How does a small protein take hold of an exposed β-strand? The backbone asks for hydrogen-bond partners in the proper register, while the surrounding side chains present an awkward mixture of aromatic rings, greasy branches and positive charges. That was the problem posed by this site on a surface-adhesin protein E-like domain-containing protein from Cyanophyceae.

Here is the target: MLQRLYRIVPLPFITLILVSGLEPVSAEETLIDAQCQLYPPINVTANCSVASFIDPAKVEIYNDDRKFWRRVDYYRRGSDRNQITRSLLYENVDCIERKIATLRTIDYSRTGQYSQIKPLKFILPEQQTGAQKNIVSFVCNLQ

And here is the starting minibinder, 83 residues long: MDLPDPINLDKIKSKEDLKEYLRETLDFKYADELTDEQLENVKKGLKIFQENIDKAELSIRYGNGNLEVIIRFDSGEIIRIGA

Predicted complex (target, then binder):
């Protein structure tokens, strides 16, 4: 019986090495918010116009603050090649007051890039969008 | 997803350093397409931004060979580099 438990250890270890080599855990970003035809969406890229993702393993914790990159994918079907298709936002959330600030943005289109570095300016809970409220709740409930 | 490293500007001594900073820290994919004049404008903008880091917003837009570098201060003042 114990010899069979030792066989299990090699299999999980080998599986973890292969999975780690592909980085699915470190590449797993959580869908935080989206505008979709159905909720929860079965196929985000087909059923949604925009989706936000956060990798919880990369959320930096500083006492009551959370700092993180959020990825926004735009699944636009239009022909405008200058439209933004992806945004990366570096955000700071204060979990005591539940307020959020955007410190950096990087917007990508097929033809160019628009980057901003911003001073720290918090948006208070009463001024937050539904997406921002979801983001604040997600990062503040992480353990 | 690879996260850009928010490094300050003290390490930029040459044109090649500036291109490396743009690629690595700002995830600026068009760094090698900038002309020398455009690179100098980016450097000026970064320096003004660094000197005013808590009071200003830096914007860098590039597309189709055109570069815009804009500093917007909390006061409402706007500086367009190389306009």
């Amino acid at each position: 019986m114990l010899q069979r438990l030792y066989r299990i250890v090699p299999l999980p270890f080998i599986t973890l090495i292969l999975v780690s080599g592909l980085e699915p855990v470190s590449a797993e970003e959580t869908l935080i918010d989206a505008q979709c035809q159905l909720y929860p969406p079965i196929n985000v890229t087909a059923n949604c116009s925009v989706a936000s993702f956060i990798d919880p393993a990369k959320v930096e914790i500083y006492n009551d603050d959370r700092k993180f990159w959020r990825r926004v994918d735009y699944y636009r079907r239009g022909s405008d090649r200058n439209q933004i298709t992806r945004s990366l936002l570096y955000e700071n959330v204060d979990c005591i007051e539940r307020k959020i600030a955007t410190l950096r943005t990087i917007d990508y289109s097929r033809t160019g890039q628009y980057s901003q570095i911003k001073p720290l300016k918090f948006i208070l809970p009463e001024q937050q969008t539904g997406a921002q409220k979801n983001i604040v709740s997600f990062v503040c409930n992480l353990q | 997803m690879d996260l850009p490293d928010p490094i300050n500007l003290d390490k930029i001594k040459s044109k090649e350093d500036l291109k490396e900073y743009l690629r690595e820290t700002l995830d600026f994919k068009y760094a090698d397409e900038l002309t020398d004049e455009q690179l100098e404008n980016v450097k000026k903008g970064l320096k003004i931004f660094q000197e005013n880091i808590d009071k200003a917003e830096l914007s860098i837009r590039y597309g189709n060979g055109n570069l815009e570098v804009i500093i917007r201060f909390d006061s409402g003042e706007i500086i367009r580099i190389g306009a």

All structures and changes in binding were computed, not measured.

At the start, the binder's first strand lay alongside a target strand, with binder L58, I60 and Y62 making backbone hydrogen bonds to target I117, S115 and Q113. The binder loop from D27 to Y30 covered target Y108, G112 and Q113, and the binder's N-terminal tail reached over to target W69 and L88.

The first round tried L3M/K29Y/Y62K, and its predicted binding fell far short of the starting design's. Binder L3 had rested on target W69, K29 had lain against target Y108, and Y62 had paired with target Q113. The variant could not be placed reliably, so the damage could not be traced to any one mutation.

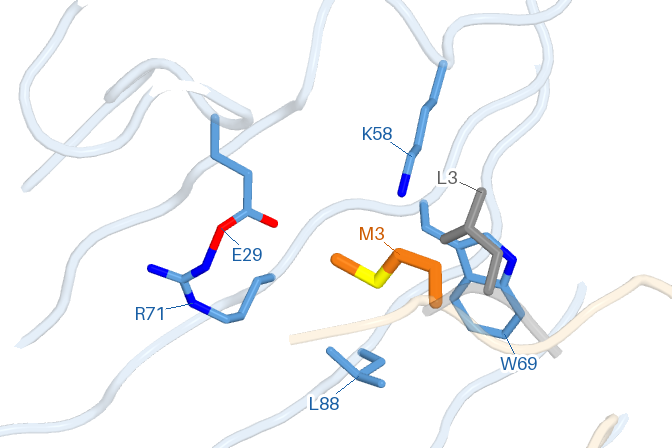
L3M is shown with target W69, R71 and L88, with the old side chain in gray, the new one in orange and target residues in blue. In every panel, a dashed line is a polar contact in that particular model; the text follows the consensus of the predictions, so the two can differ.

With L58R/S59F/D74E, the modelled complex seemed far more loosely bound. Binder L58 had leaned on target I117, S59 had hydrogen-bonded to target Y114 and Q116, and D74, in a loop, had formed a salt bridge with target K121. No dependable pose emerged, but a charge against isoleucine and a bulky ring in place of a hydroxyl were both plausible liabilities.

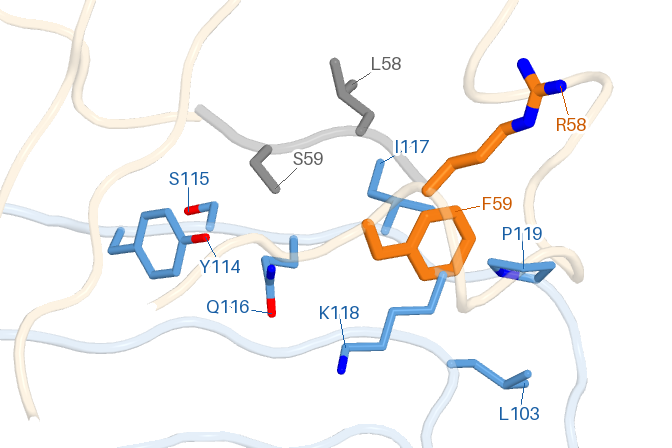
S59F and L58R are laid onto the earlier pose, beside target Y114, Q116 and I117.

Compared with the starting design, the binder carrying P4D/D27N/K29F showed a large loss of predicted affinity. Binder F29 still lay against target Y108, but N27 gave up the aspartate's hydrogen bond to that tyrosine and met target I106 instead. The binder shifted, bringing D4 against target L103 while M1 and L3 came off target W69.

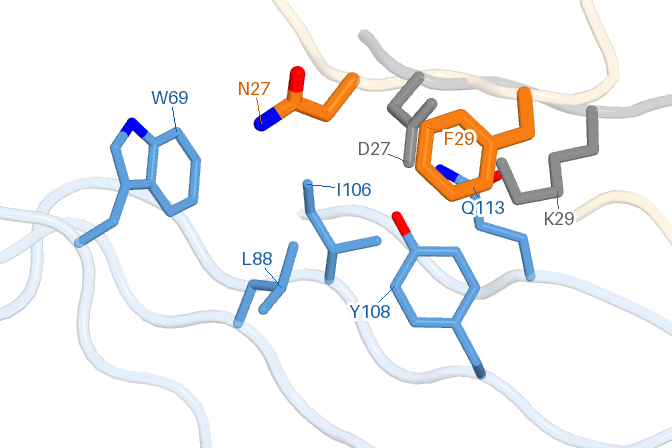
D27N and K29F appear with target I106, Y108 and Q113.

Given K29Q/A56S/I60T, the binder was predicted to bind far less readily. Binder K29 had contacted target Y108 and Q113, A56 had grazed target I117 to P119, and I60 had paired with target S115. Making two strand residues more polar may have unsettled the strand, though there was no trustworthy pose to check this against.

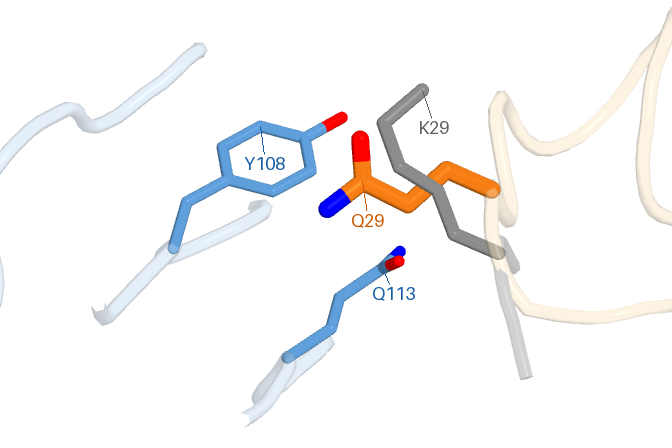
K29Q is shown beside target Y108 and Q113.

Predicted affinity after I53P/N64E improved. Both mutations were in binder loops. P53 brushed target P119, where isoleucine had made no lasting contact, and E64 skimmed target N82 as well as T111. Binder L3 also settled against target Y90. Such light contacts explained little, although proline may have stiffened its loop and glutamate may have suited the nearby target R81. This became the best design so far, and both mutations were carried forward.

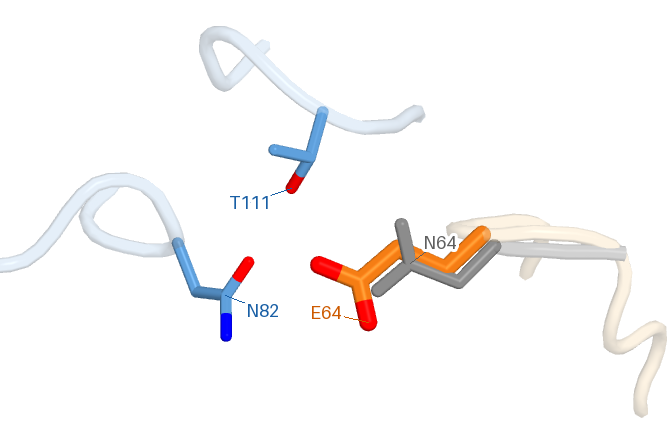
N64E is shown with target N82 and T111.

The A56K/I60L/R61W variant's engagement with the target was predicted to fade sharply. Locally, little looked amiss: binder K56 remained peripheral, L60 kept the backbone bond to target S115, and W61 touched target Q113 in addition to Y114. But binder M1 left target W69 and L88, and E57 stopped leaning on target K118. New hydrogen bonds elsewhere apparently did not compensate.

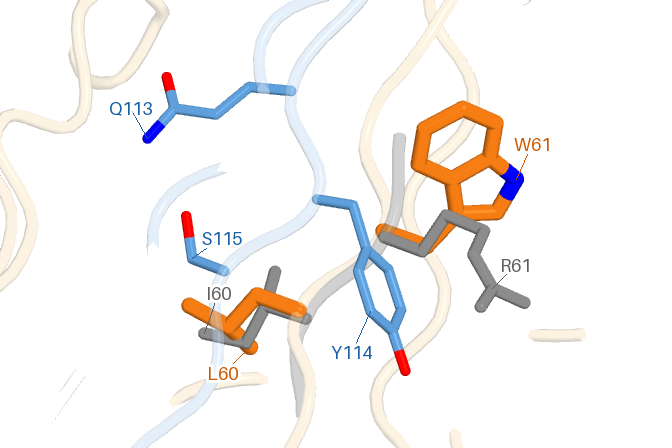
I60L and R61W appear alongside target Q113, Y114 and S115.

In the next round, the computed binding of L3Y/T25E/S59T roughly paralleled that of the best design so far. Binder E25, in the first helix, added a salt bridge to target R104, and Y3 traded target Y90 for target E60 and the backbone of target K58. Meanwhile, T59 kept the hydrogen bond to target Q116 but lost the one to Y114, and M1 slipped off target L88. Gains and losses may have cancelled, and the mutations were not kept.

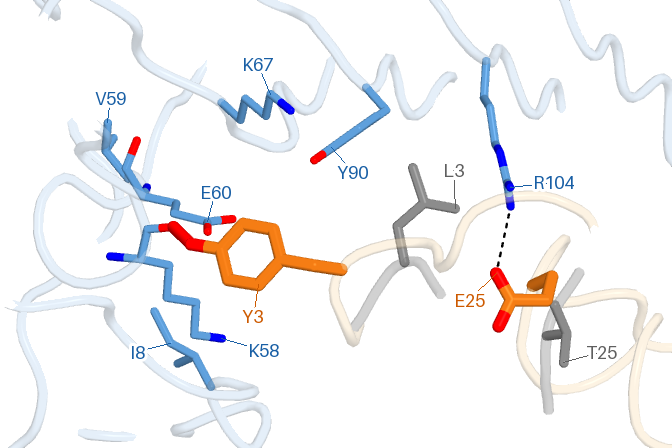
L3Y and T25E are shown among target K58, E60, Y90 and R104.

With K29S/I60H/R61A, the predicted complex seemed more loosely bound. Binder S29 hydrogen-bonded to target Q113 but no longer covered Y108, as lysine's long chain had. H60 preserved the strand pairing, and even A61 still touched target Y114. The whole binder moved, however, and its tail abandoned target W69, L88 and Y90.

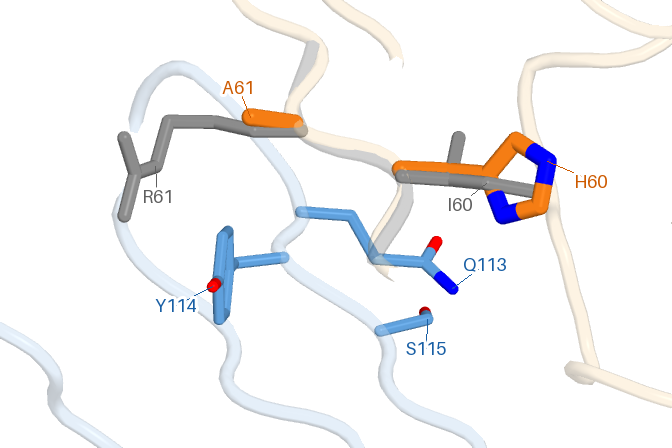
I60H and R61A are drawn with target Q113, Y114 and S115.

Against the best design so far, the binder carrying M1R/E57S/I60F showed a loss of computed affinity. Binder M1 had nestled against target W69 and L88, whereas arginine found no stable partner. S57 gave up the salt bridge to target K118, while F60 kept its backbone bond. Losing either the hydrophobic contact or the charge pair could have contributed.

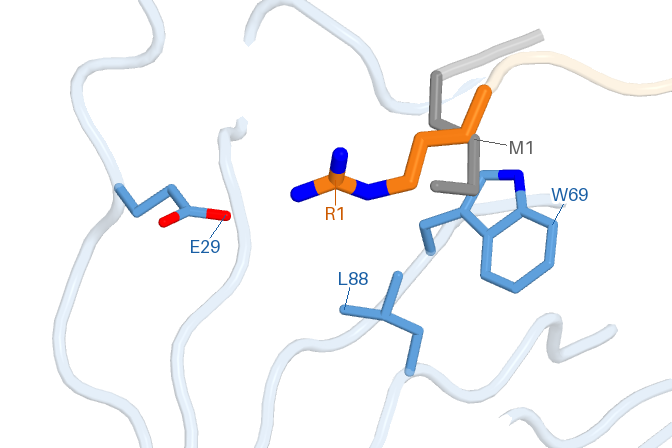
M1R is shown near target E29, W69 and L88.

Bearing L3D/F28M/I60T, the binder was expected to bind less readily. Binder L3 had rested on target Y90, but aspartate only grazed target K67, and M28 made scant contact with target Q113, where the phenyl ring had sat. T60 stayed paired with target S115, yet binder K29 and S59 lost hydrogen bonds to target Q113 and Q116, suggesting a wider loosening.

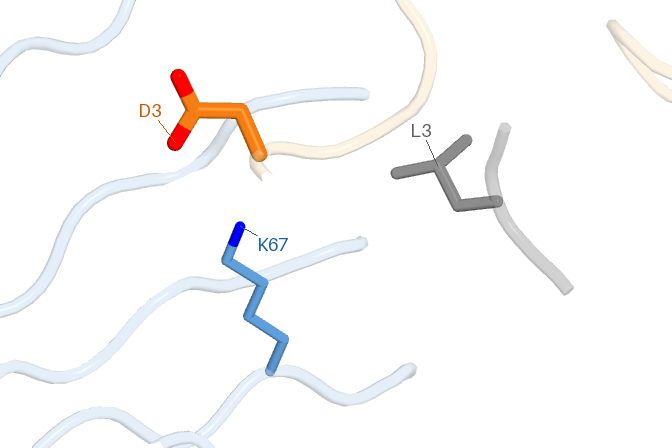
L3D appears with target K67, with the old binder laid onto the new pose.

After P4V/L26V/A56V, predicted affinity rose. The clearest change was in the binder's first helix, where L26 had only skimmed the surface. V26 fitted against target I106, S115 and I117 and made a backbone hydrogen bond to Q113. Binder V4 and V56 touched the target lightly, and L3 left target Y90. The compact valine at position 26 may have allowed a closer approach, though its effect was not isolated. All three mutations were carried forward.

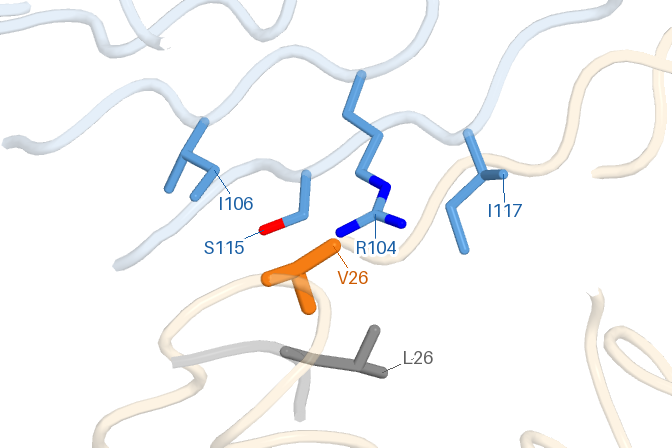
L26V is shown with target R104, I106, S115 and I117.

The D2S/D5N/T25S variant's engagement with the target likely intensified, according to the prediction. In the binder's tail, S2 gained a backbone hydrogen bond to target W69 and N5 gained one to target R104, where the aspartates had made little or no contact. S25 retained threonine's backbone bond to target R104. Perhaps shedding two charges let the tail lie closer to a partly hydrophobic surface. This became the best design so far, and in its model binder V4 sat against target W69, Y90 and R104.

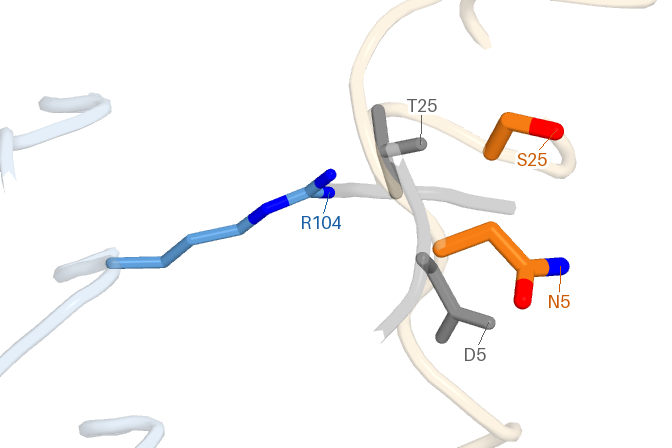
T25S and D5N are drawn with target R104.

The predicted binding of I7V/R61K/Y62F underperformed the best design so far by a wide margin. These were conservative changes, and binder K61 and F62 kept their contacts with target Y114 and Q113. But V7, one carbon smaller than isoleucine, scarcely reached target I117, and V4 lost its hold on target W69, Y90 and R104. One reading is that I7 had helped to pin the tail down.

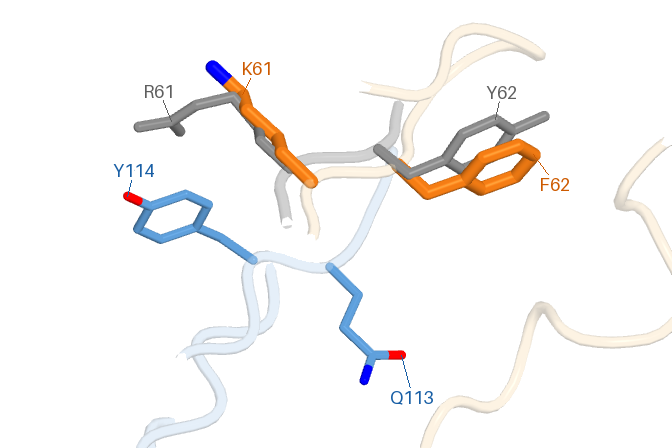
Y62F and R61K appear beside target Q113 and Y114.

With V4I/I60M, the modelled complex seemed much more loosely bound. Binder I4 left valine's place on target W69, Y90 and R104 and merely brushed L103 and L120. M60 kept the strand pairing, but N5 lost its bond to target R104, and E64 lost a salt bridge to target R81. Isoleucine may have been too large for the tail's seat, or methionine may have disturbed the binder from within the strand.

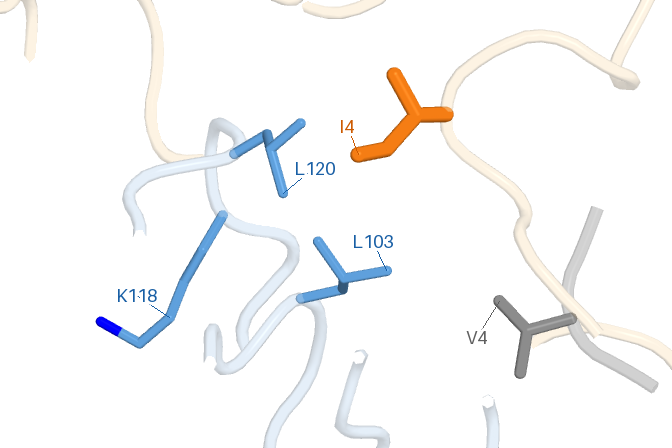
V4I is shown with target L103, K118 and L120, with the old binder laid onto the new pose.

Relative to the best design so far, the binder carrying L58K/S59E/I60V showed a steep loss of predicted affinity. The replaced residues had gripped target Y114 through I117 with both backbone and side chains. The variant had no reliable placement, so we can only infer that two charged side chains were poor substitutes for a hydrophobic contact and a small hydroxyl.

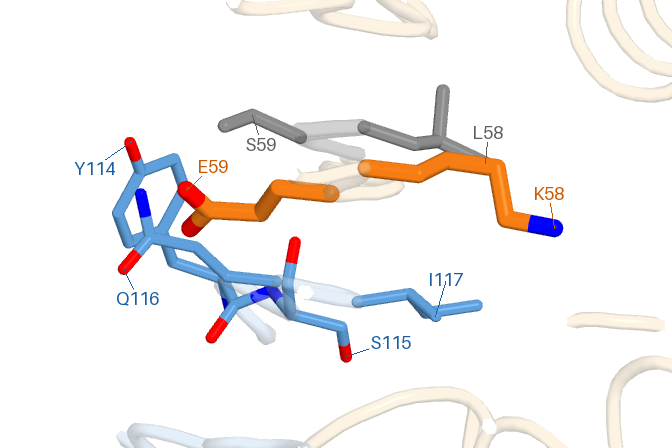
L58K and S59E are laid onto the earlier pose, alongside target Y114 through I117.

The S59V/R61N variant's engagement was predicted to weaken greatly. Lacking a hydroxyl, binder V59 could not reproduce serine's hydrogen bonds to target Y114 and Q116, although N61 still lay against Y114. The tail loosened too, with V4 leaving target W69 and Y90, and N5 releasing target R104.

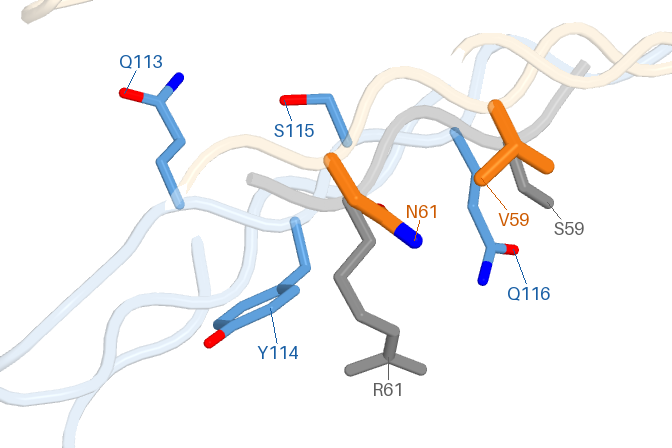
S59V and R61N are shown with target Q113 through Q116.

The best design overall therefore combined I53P/N64E, P4V/L26V/A56V and D2S/D5N/T25S, and it was predicted to bind far better than the starting design.

Here is its sequence: MSLVNPINLDKIKSKEDLKEYLRESVDFKYADELTDEQLENVKKGLKIFQENPDKVELSIRYGEGNLEVIIRFDSGEIIRIGA

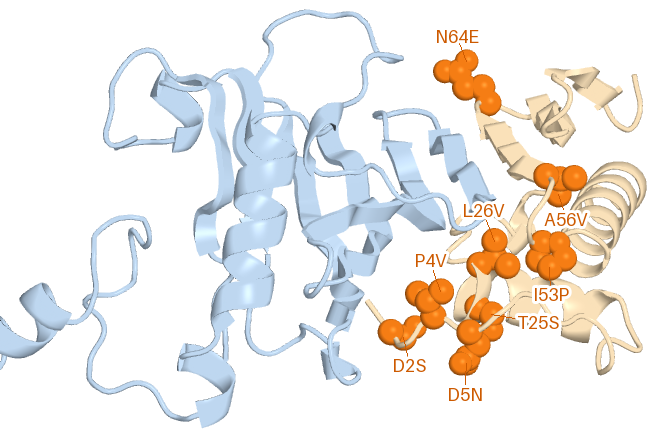
The final complex is shown with the target in pale blue, the binder in pale orange and the side chains that differ from the start as orange spheres.

So what did this target want? The predictions favored a binder strand paired through L58, I60 and Y62 with target I117, S115 and Q113. Along it, they favored an acid at position 57 for target K118, a hydrophobic residue at 58 for target I117, and a small hydroxyl at 59, where serine reached both target Y114 and Q116. Every variant that replaced binder I60, R61 or Y62 fared worse, even when local contacts survived, although none of those mutations was tested alone.

Around the strand, the predictions favored keeping binder D27 through Y30, with lysine against target Y108 and aromatic rings against Q113, and they accommodated an acid at 64 near target R81. They also favored a tail with hydrophobic residues at 1, 4 and 7, covering target W69, L88, Y90 and I117, and neutral polar residues at 2 and 5. The changes to avoid, on this evidence, were new charges in that tail or at 58 and 59, and swaps that looked harmless locally but came with the tail lifting off the target's aromatic patch.